# Recognition of a cysteine desulfurase by a minibinder

The target is cysteine desulfurase from Oenococcus.

Target sequence: MAFENTVLVRGDQGYRISPEIKAFTLRDLGFALNNAGAFVQTNMLEPEKGFSASRKLKITFTKDLTAFKISLLSGNEAINIDIFSNPKDKVLVEQYRFFMKQLIDRKVIETIS

Starting binder sequence: DPLDYTIKKEGNILEVIVVHKGESLYEIELRLEEFLKEKYGYKKVNIQGIYTYSPNFTVFKFEVEN

Backbone model:
């Protein structure tokens, strides 16, 4: 909910901003600037359902790249959701893992171990 | 280089569906903005959001003005 340097994703794990984070990397990965200058990426967890129905992974970085949020959202983005508890959501979890791995591989975030 | 795209328009919002090979999404955005102005004559093309469905399938949502 709040912007933090370190974020715990309930049902998964913690992530922190990589010291190697760069704004051009975020732009390459499809982060768009909002009115506050924050970098926002929105990814479909259920691509076959289309934009309106697909549950979403939304990741937002502050303009100065010191804090971020990770949100798992319903299709209309009004409700925070849990994708990790229901075995029927395994495909969504795989999609989530793919997007998080992109961020890790590009040194945007790193896991907390 | 031609873009593999499909456009859906509703009012002043264009959803541009792009099949790509994982290149910079920002470079694709800039190419789309120029293309939309040139091809369709829009005076303003403003990015509203970028929505990725798979490694090679991204939708760019623009607000446009004639």
């Amino acid at each position: 909910m709040a912007f933090e340097n370190t974020v715990l994703v309930r049902g998964d794990q913690g992530y922190r901003i990589s010291p190697e984070i760069k704004a051009f990397t975020l732009r390459d990965l499809g982060f768009a600037l909002n009115n506050a200058g924050a970098f926002v990426q929105t990814n479909m967890l259920e691509p076959e359902k289309g934009f309106s129905a697909s549950r979403k992974l939304k990741i937002t970085f502050t303009k100065d790249l010191t804090a971020f949020k990770i949100s798992l959202l319903s299709g209309n983005e009004a409700i925070n959701i849990d994708i990790f508890s229901n075995p029927k959501d395994k495909v969504l979890v795989e999609q989530y893992r793919f997007f998080m791995k992109q961020l890790i591989d590009r040194k945007v975030i790193e896991t907390i171990s | 280089d031609p873009l593999d795209y499909t456009i859906k328009k509703e009012g002043n919002i264009l959803e541009v569906i792009v099949v790509h090979k994982g290149e910079s999404l920002y470079e694709i955005e800039l190419r789309l903005e120029e293309f939309l102005k040139e091809k369709y004559g829009y005076k303003k093309v403003n990015i509203q959001g970028i929505y990725t469905y798979s490694p090679n399938f991204t939708v760019f949502k623009f607000e446009v003005e004639n």

All structures here are predicted, and every effect on binding is a computational judgment of the modelled interface rather than a measurement.

## The binder's third strand and nearby loops

The first design puts leucine in place of the binder's Glu23 and glutamine in place of its Ile50. In silico it greatly underperforms the reference, meaning the best design so far, here the starting binder. Glu23, in a loop, only grazes target Asp28, whereas Ile50, on the third strand, rests against target Gly30 and Ala32. The variant cannot be placed reliably on the target. A polar amide may suit that small nonpolar patch poorly, although the two edits are not separated.

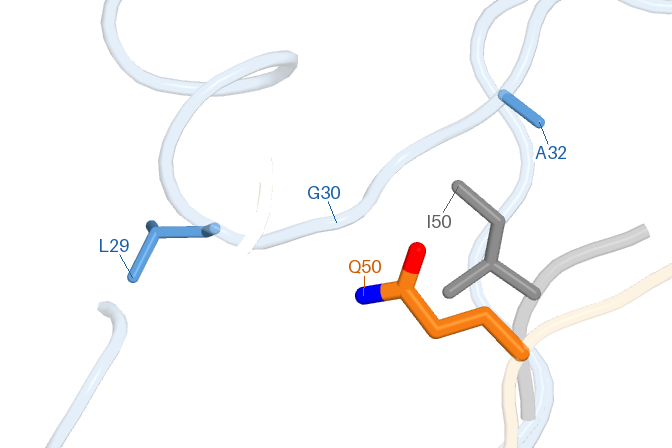
Glutamine in place of binder Ile50, with the old side chain gray, the new one orange, and target Leu29, Gly30 and Ala32 blue. Throughout, dashed lines are the polar contacts of just the one model drawn; the description keeps to bonds found in a majority of the models.

With arginine in place of Ser24 and valine in place of Pro55, the binder underperforms in silico. Both original residues lie in loops: Ser24 hydrogen-bonds to target Asp28, and Pro55 leans on target Phe98. Arginine might seem a natural partner for aspartate, but no dependable bound arrangement emerges, and either edit could be responsible.

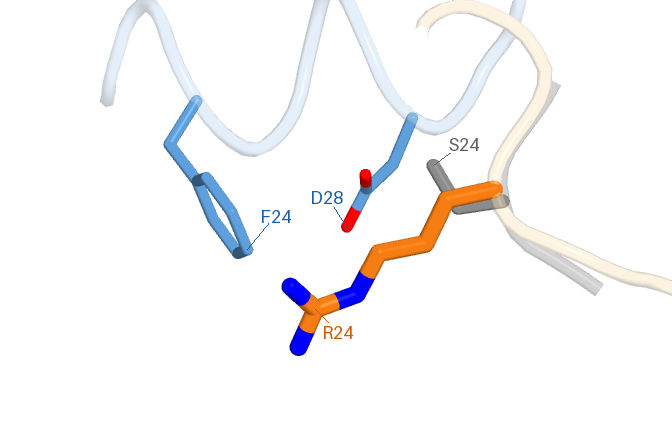
Arginine in place of binder Ser24, with target Phe24 and Asp28.

Phenylalanine in place of Tyr53, on the binder's third strand, comes out about level with the reference in silico. Either ring lies against target Met44, Pro47, Gly50 and Phe51, and the backbone keeps its hydrogen bond to target Gln95. The hydroxyl's bond to the backbone of target Phe51 disappears, apparently at little cost. The reference keeps tyrosine.

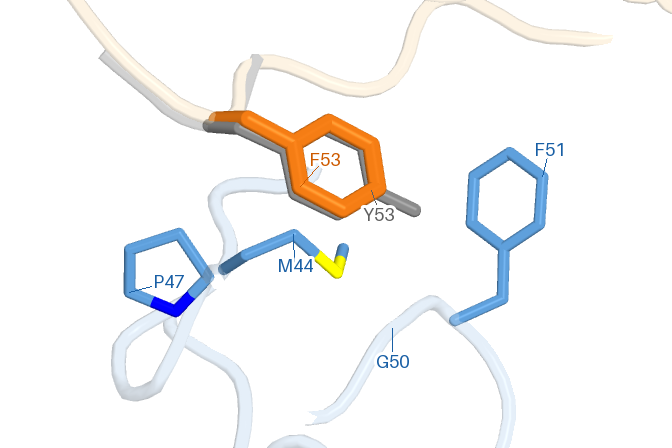
Phenylalanine in place of binder Tyr53, among target Met44, Pro47, Gly50 and Phe51.

A design with serine in place of binder Ile50 underperforms by a wide margin in silico. Where isoleucine covered target Gly30 and Ala32, the prediction now offers no trustworthy placement. This lone edit shows that the position matters, probably because such small target residues leave a shallow surface that takes a substantial nonpolar side chain to cover.

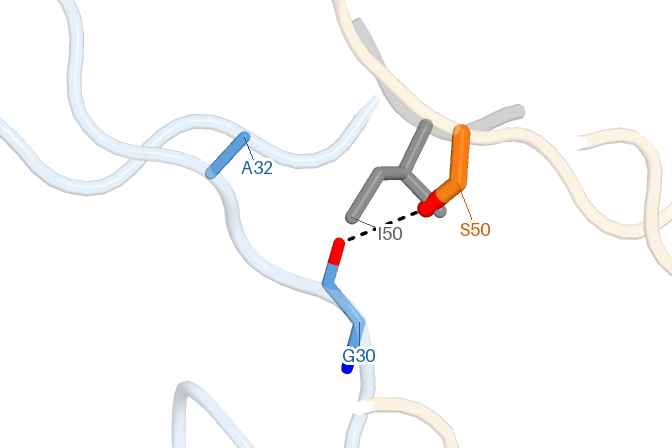
Serine in place of binder Ile50, facing target Gly30 and Ala32.

Arginine in place of Tyr26, combined with alanine in place of Ile50, gives a binder that heavily underperforms in silico. Tyr26, on the first helix, lies against target Arg27 in the reference; the variant's contacts are uncertain. The new arginine could repel Arg27, and alanine could leave target Gly30 and Ala32 poorly covered. Neither edit is kept.

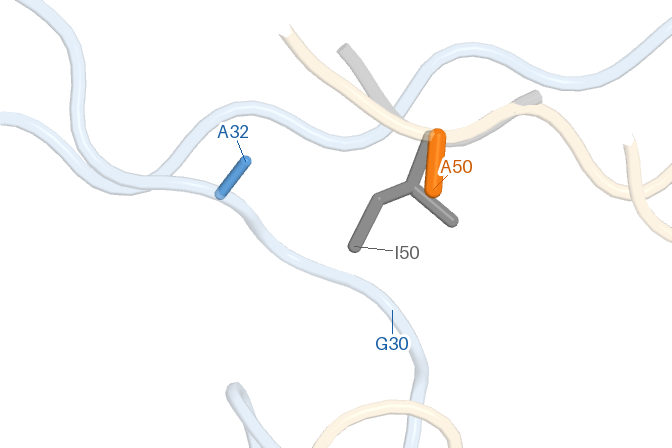
Alanine in place of binder Ile50, overlaid on the earlier design's pose beside target Gly30 and Ala32.

## Around target Thr42, Glu77 and Phe51

The next design has arginine in place of binder Gly49 and threonine in place of binder Asn56. It outperforms the reference in silico, and both edits carry forward. Neither original residue has a steady partner. Arg49 reaches from the third strand to form a hydrogen bond with target Thr42 and a salt bridge with target Glu77, while Thr56, in a loop, remains unengaged.

Arginine is the likelier contributor, though it is not tested alone. Its bonds may outweigh both the nearby positive charge of target Lys58 and the packing lost elsewhere: binder Ser24 against target Asp28, and binder Tyr51 against target Thr42 and Met44.

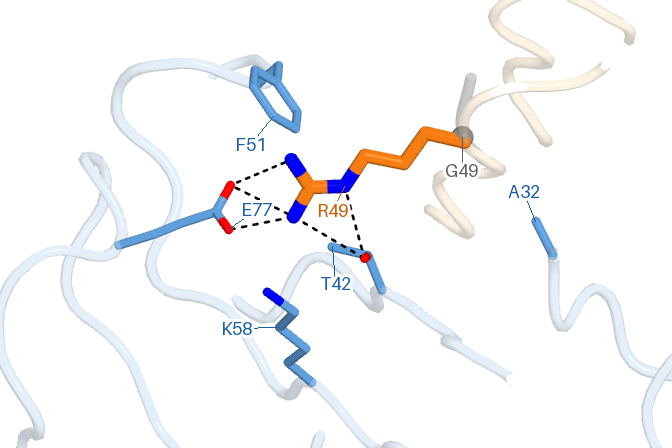
Arginine in place of binder Gly49, with target Thr42, Lys58 and Glu77.

Methionine in place of Arg49, with isoleucine in place of Tyr53, makes the binder underperform the new reference in silico. Its position on the target is unresolved. Methionine cannot reproduce the salt bridge to target Glu77, and branched isoleucine may fit target Met44 and Pro47 less well than a flat ring. Either loss could explain the result.

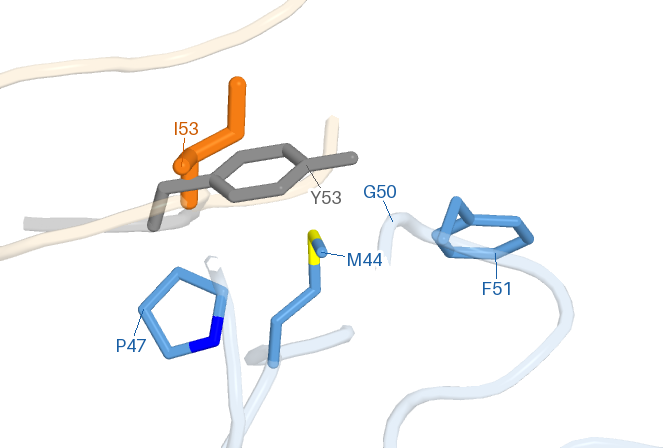
Isoleucine in place of binder Tyr53, with target Met44, Pro47, Gly50 and Phe51.

A binder bearing glutamine in place of Tyr26 and histidine in place of Arg49 underperforms severely in silico. No reliable complex is predicted, so the explanation rests on what is removed: an aromatic surface beside target Arg27, and a long cation reaching target Thr42 and Glu77. Histidine, shorter and mostly neutral, is probably a poor substitute, but its share of the loss is unknown.

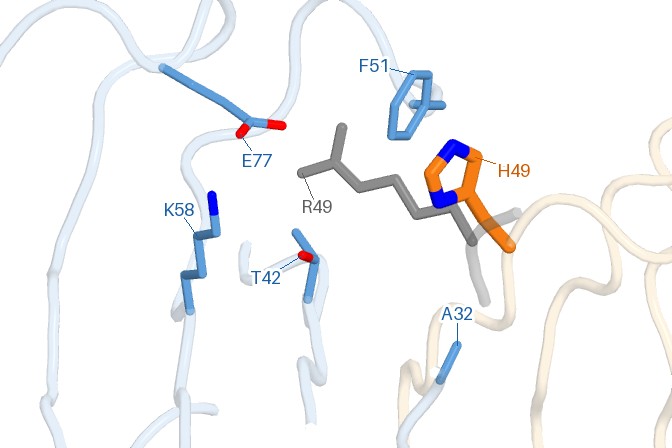
Histidine in place of binder Arg49, near target Thr42, Lys58 and Glu77.

Glutamine in place of binder Tyr51 greatly underperforms in silico. In the reference, this third-strand tyrosine meets the ring of Phe51 in a target loop; with glutamine, the docking becomes uncertain. Since glutamine can still form hydrogen bonds, the missing feature is probably tyrosine's broad aromatic face.

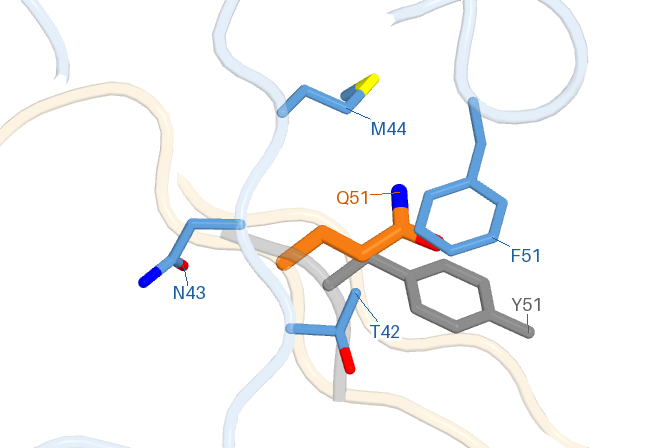
Glutamine in place of binder Tyr51, with target Thr42, Asn43, Met44 and Phe51.

With phenylalanine in place of Glu15, the binder outperforms by a wide margin in silico and becomes the reference. The glutamate, on the second strand, has no lasting contact, whereas the new ring meets target Phe51. Burying more of that hydrophobic side chain plausibly explains the gain. Binder Arg49 and Tyr51 also settle against target Thr42, and binder Ser24 against target Asp28, although binder Thr52 loses touch with target Phe99.

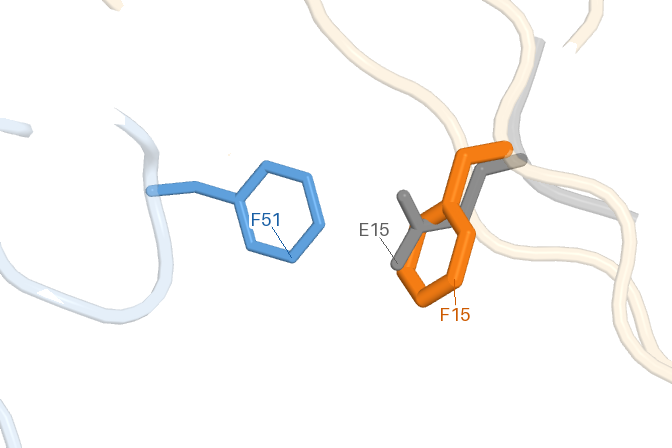
Phenylalanine in place of binder Glu15, beside target Phe51.

## Side chains facing target Ala32, Met44, Asp28 and Phe99

Valine in place of binder Ile50 underperforms in silico. Isoleucine spans target Gly30 and Ala32, but valine, a carbon shorter, reaches only Gly30. Nonpolar character alone therefore seems insufficient: the side chain also needs the length to cover the patch.

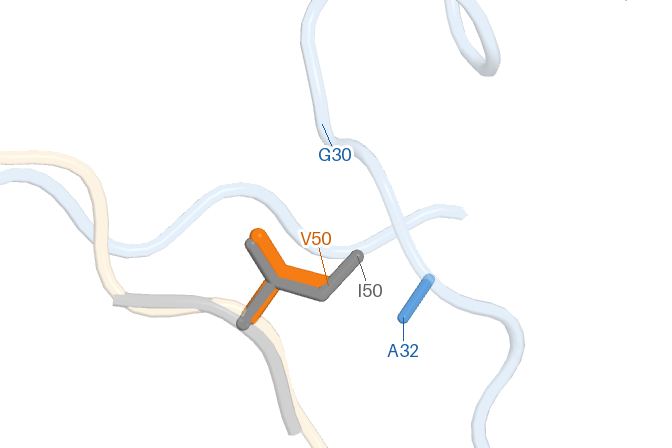
Valine in place of binder Ile50, opposite target Gly30 and Ala32.

A design with asparagine in place of binder Tyr53 underperforms the reference in silico. Tyrosine lies against target Met44, Pro47 and Phe51 and hydrogen-bonds with target Lys49, Phe51 and Gln95. Asparagine retains only the Pro47 contact and bonds to the Met44 backbone. Elsewhere, binder Tyr51, Thr52 and Phe57 pick up target Lys56, Asn43 and Met44, respectively, while binder Arg49 loses its packing against target Thr42. The new contacts apparently do not make up for the ring.

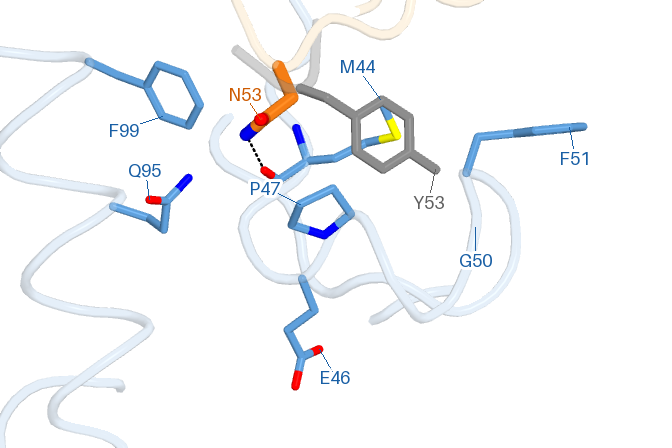
Asparagine in place of binder Tyr53, with target Met44, Pro47, Phe51 and Gln95.

Phenylalanine in place of Tyr53 is tried again, now in a binder carrying Phe15, Arg49 and Thr56. It outperforms in silico and is retained. The hydroxyl's bonds to the backbone of target Lys49 and Phe51 go, but the ring keeps its nonpolar neighbours and adds target Gly50, while binder Thr52 regains target Phe99. The ring seems to matter more than its hydroxyl. Because the same edit was neutral earlier, its value appears to depend on the surrounding binder residues.

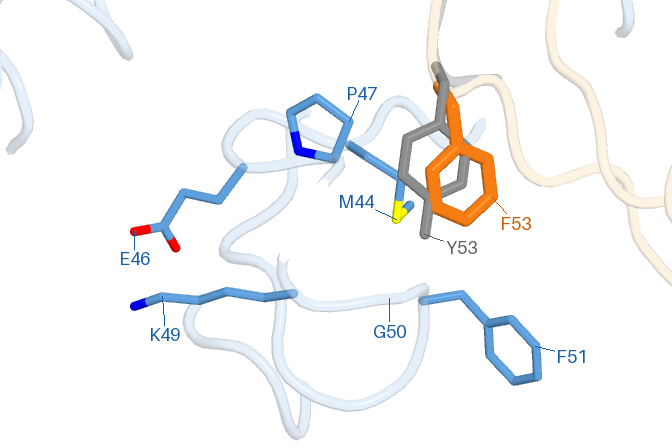
Phenylalanine in place of binder Tyr53, with target Met44, Pro47, Lys49, Gly50 and Phe51.

When histidine stands in place of Ser24, the binder underperforms in silico. At this loop position both residues touch target Asp28 and hydrogen-bond to it, so the contacts do not explain the preference for serine.

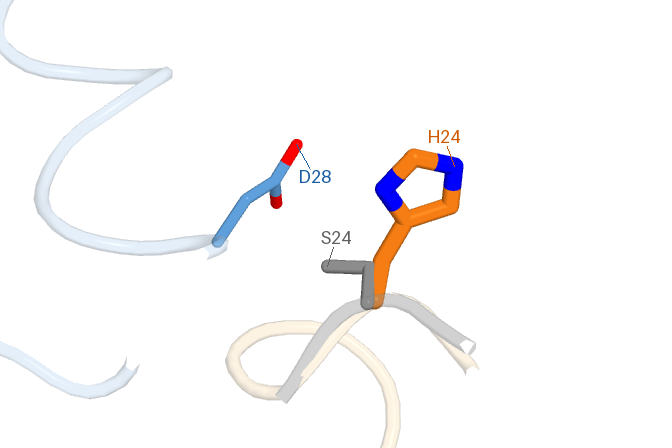
Histidine in place of binder Ser24, next to target Asp28.

Isoleucine in place of both Phe35 and Thr52 yields a binder that outperforms in silico, and the pair joins the reference. Position 35, on the first helix, has no stable target contact before or after. Position 52 keeps its backbone hydrogen bonds to the backbone of target Thr42 and Met44, pairing strand with strand. Its side chain stays against target Phe99 and exchanges target Asn43 for Gln41. Isoleucine preserves threonine's strand-favoring branching while offering Phe99 a more hydrophobic surface, which may help, but a contribution from position 35 cannot be excluded.

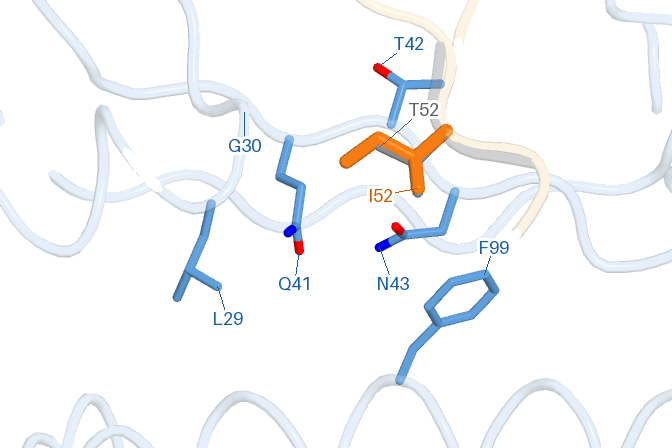
Isoleucine in place of binder Thr52, with target Gln41, Thr42, Asn43 and Phe99.

## The binder's first helix and the partners of target Phe51

With leucine in place of Phe15 and phenylalanine in place of Leu25, the binder underperforms in silico. Leu15 still touches target Phe51. On the first helix, Phe25 keeps leucine's backbone bond to target Asp28 and contact with target Gly30, and spreads onto target Asp28 and Leu29. Binder Tyr26 gains a backbone bond to target Arg27 and binder Tyr51 meets target Thr42, but binder Phe53 loses its bond to target Gln95. That loss, or the missing ring at position 15, may outweigh the added contacts.

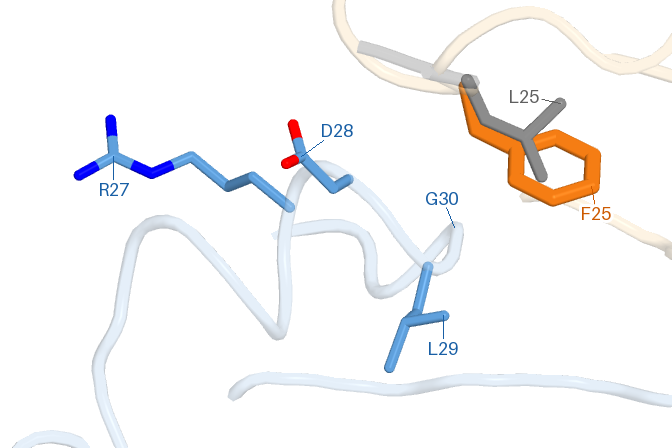
Phenylalanine in place of binder Leu25, along target Arg27, Asp28, Leu29 and Gly30.

Glutamine in place of Leu25, together with leucine in place of Tyr51, makes the binder underperform sharply in silico. In the reference, Leu25 rests on target Gly30, and Tyr51 on target Met44 and Phe51; the variant has no dependable placement. Losing the ring at position 51 would fit the earlier glutamine result there, though added polarity at position 25 could also contribute.

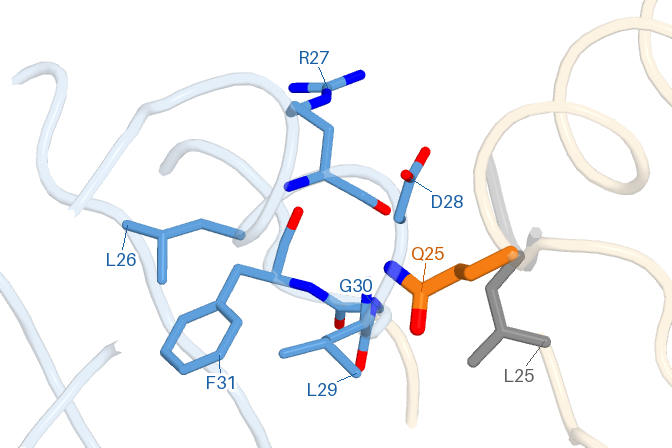
Glutamine in place of binder Leu25, overlaid on the earlier design's pose near target Asp28, Leu29 and Gly30.

## The interface as a whole

The best design carries Phe15, Ile35, Arg49, Ile52, Phe53 and Thr56. It greatly outperforms the starting binder in silico, and its interface is predicted with confidence.

Its sequence is: DPLDYTIKKEGNILFVIVVHKGESLYEIELRLEEILKEKYGYKKVNIQRIYIFSPTFTVFKFEVEN

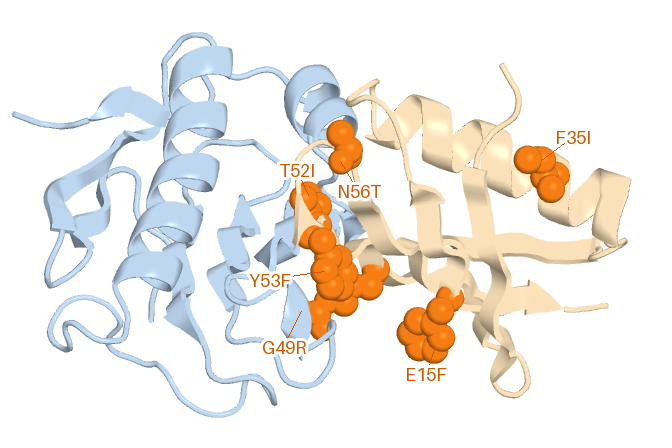
The whole final complex, with the target pale blue, the binder pale orange, and side chains that differ from the start as orange spheres.

The predictions favor a binder whose third strand pairs with the target backbone at Thr42 and Met44. Along that strand, they favor arginine at 49 to reach target Glu77, isoleucine at 50 to span target Gly30 and Ala32, and isoleucine at 52 beside target Phe99, although the evidence at 49 and 52 comes from paired edits. Aromatic rings at binder positions 15, 51 and 53 gather around target Phe51, and the ring at 53 needs no hydroxyl. Beyond these, binder Ser24, Leu25 and Tyr26 meet the target from Arg27 to Gly30, binder Glu29 forms a salt bridge with target Arg27, and binder Pro55 and Val59 touch target Phe98 and Phe51, respectively.

For predicted binding, the binder edits to avoid are shorter or polar side chains at 50, polar amides in place of the rings at 51 and 53, and histidine at 24. Less certainly, the predictions also argue against giving up Leu25, Tyr26 or the positive charge at 49.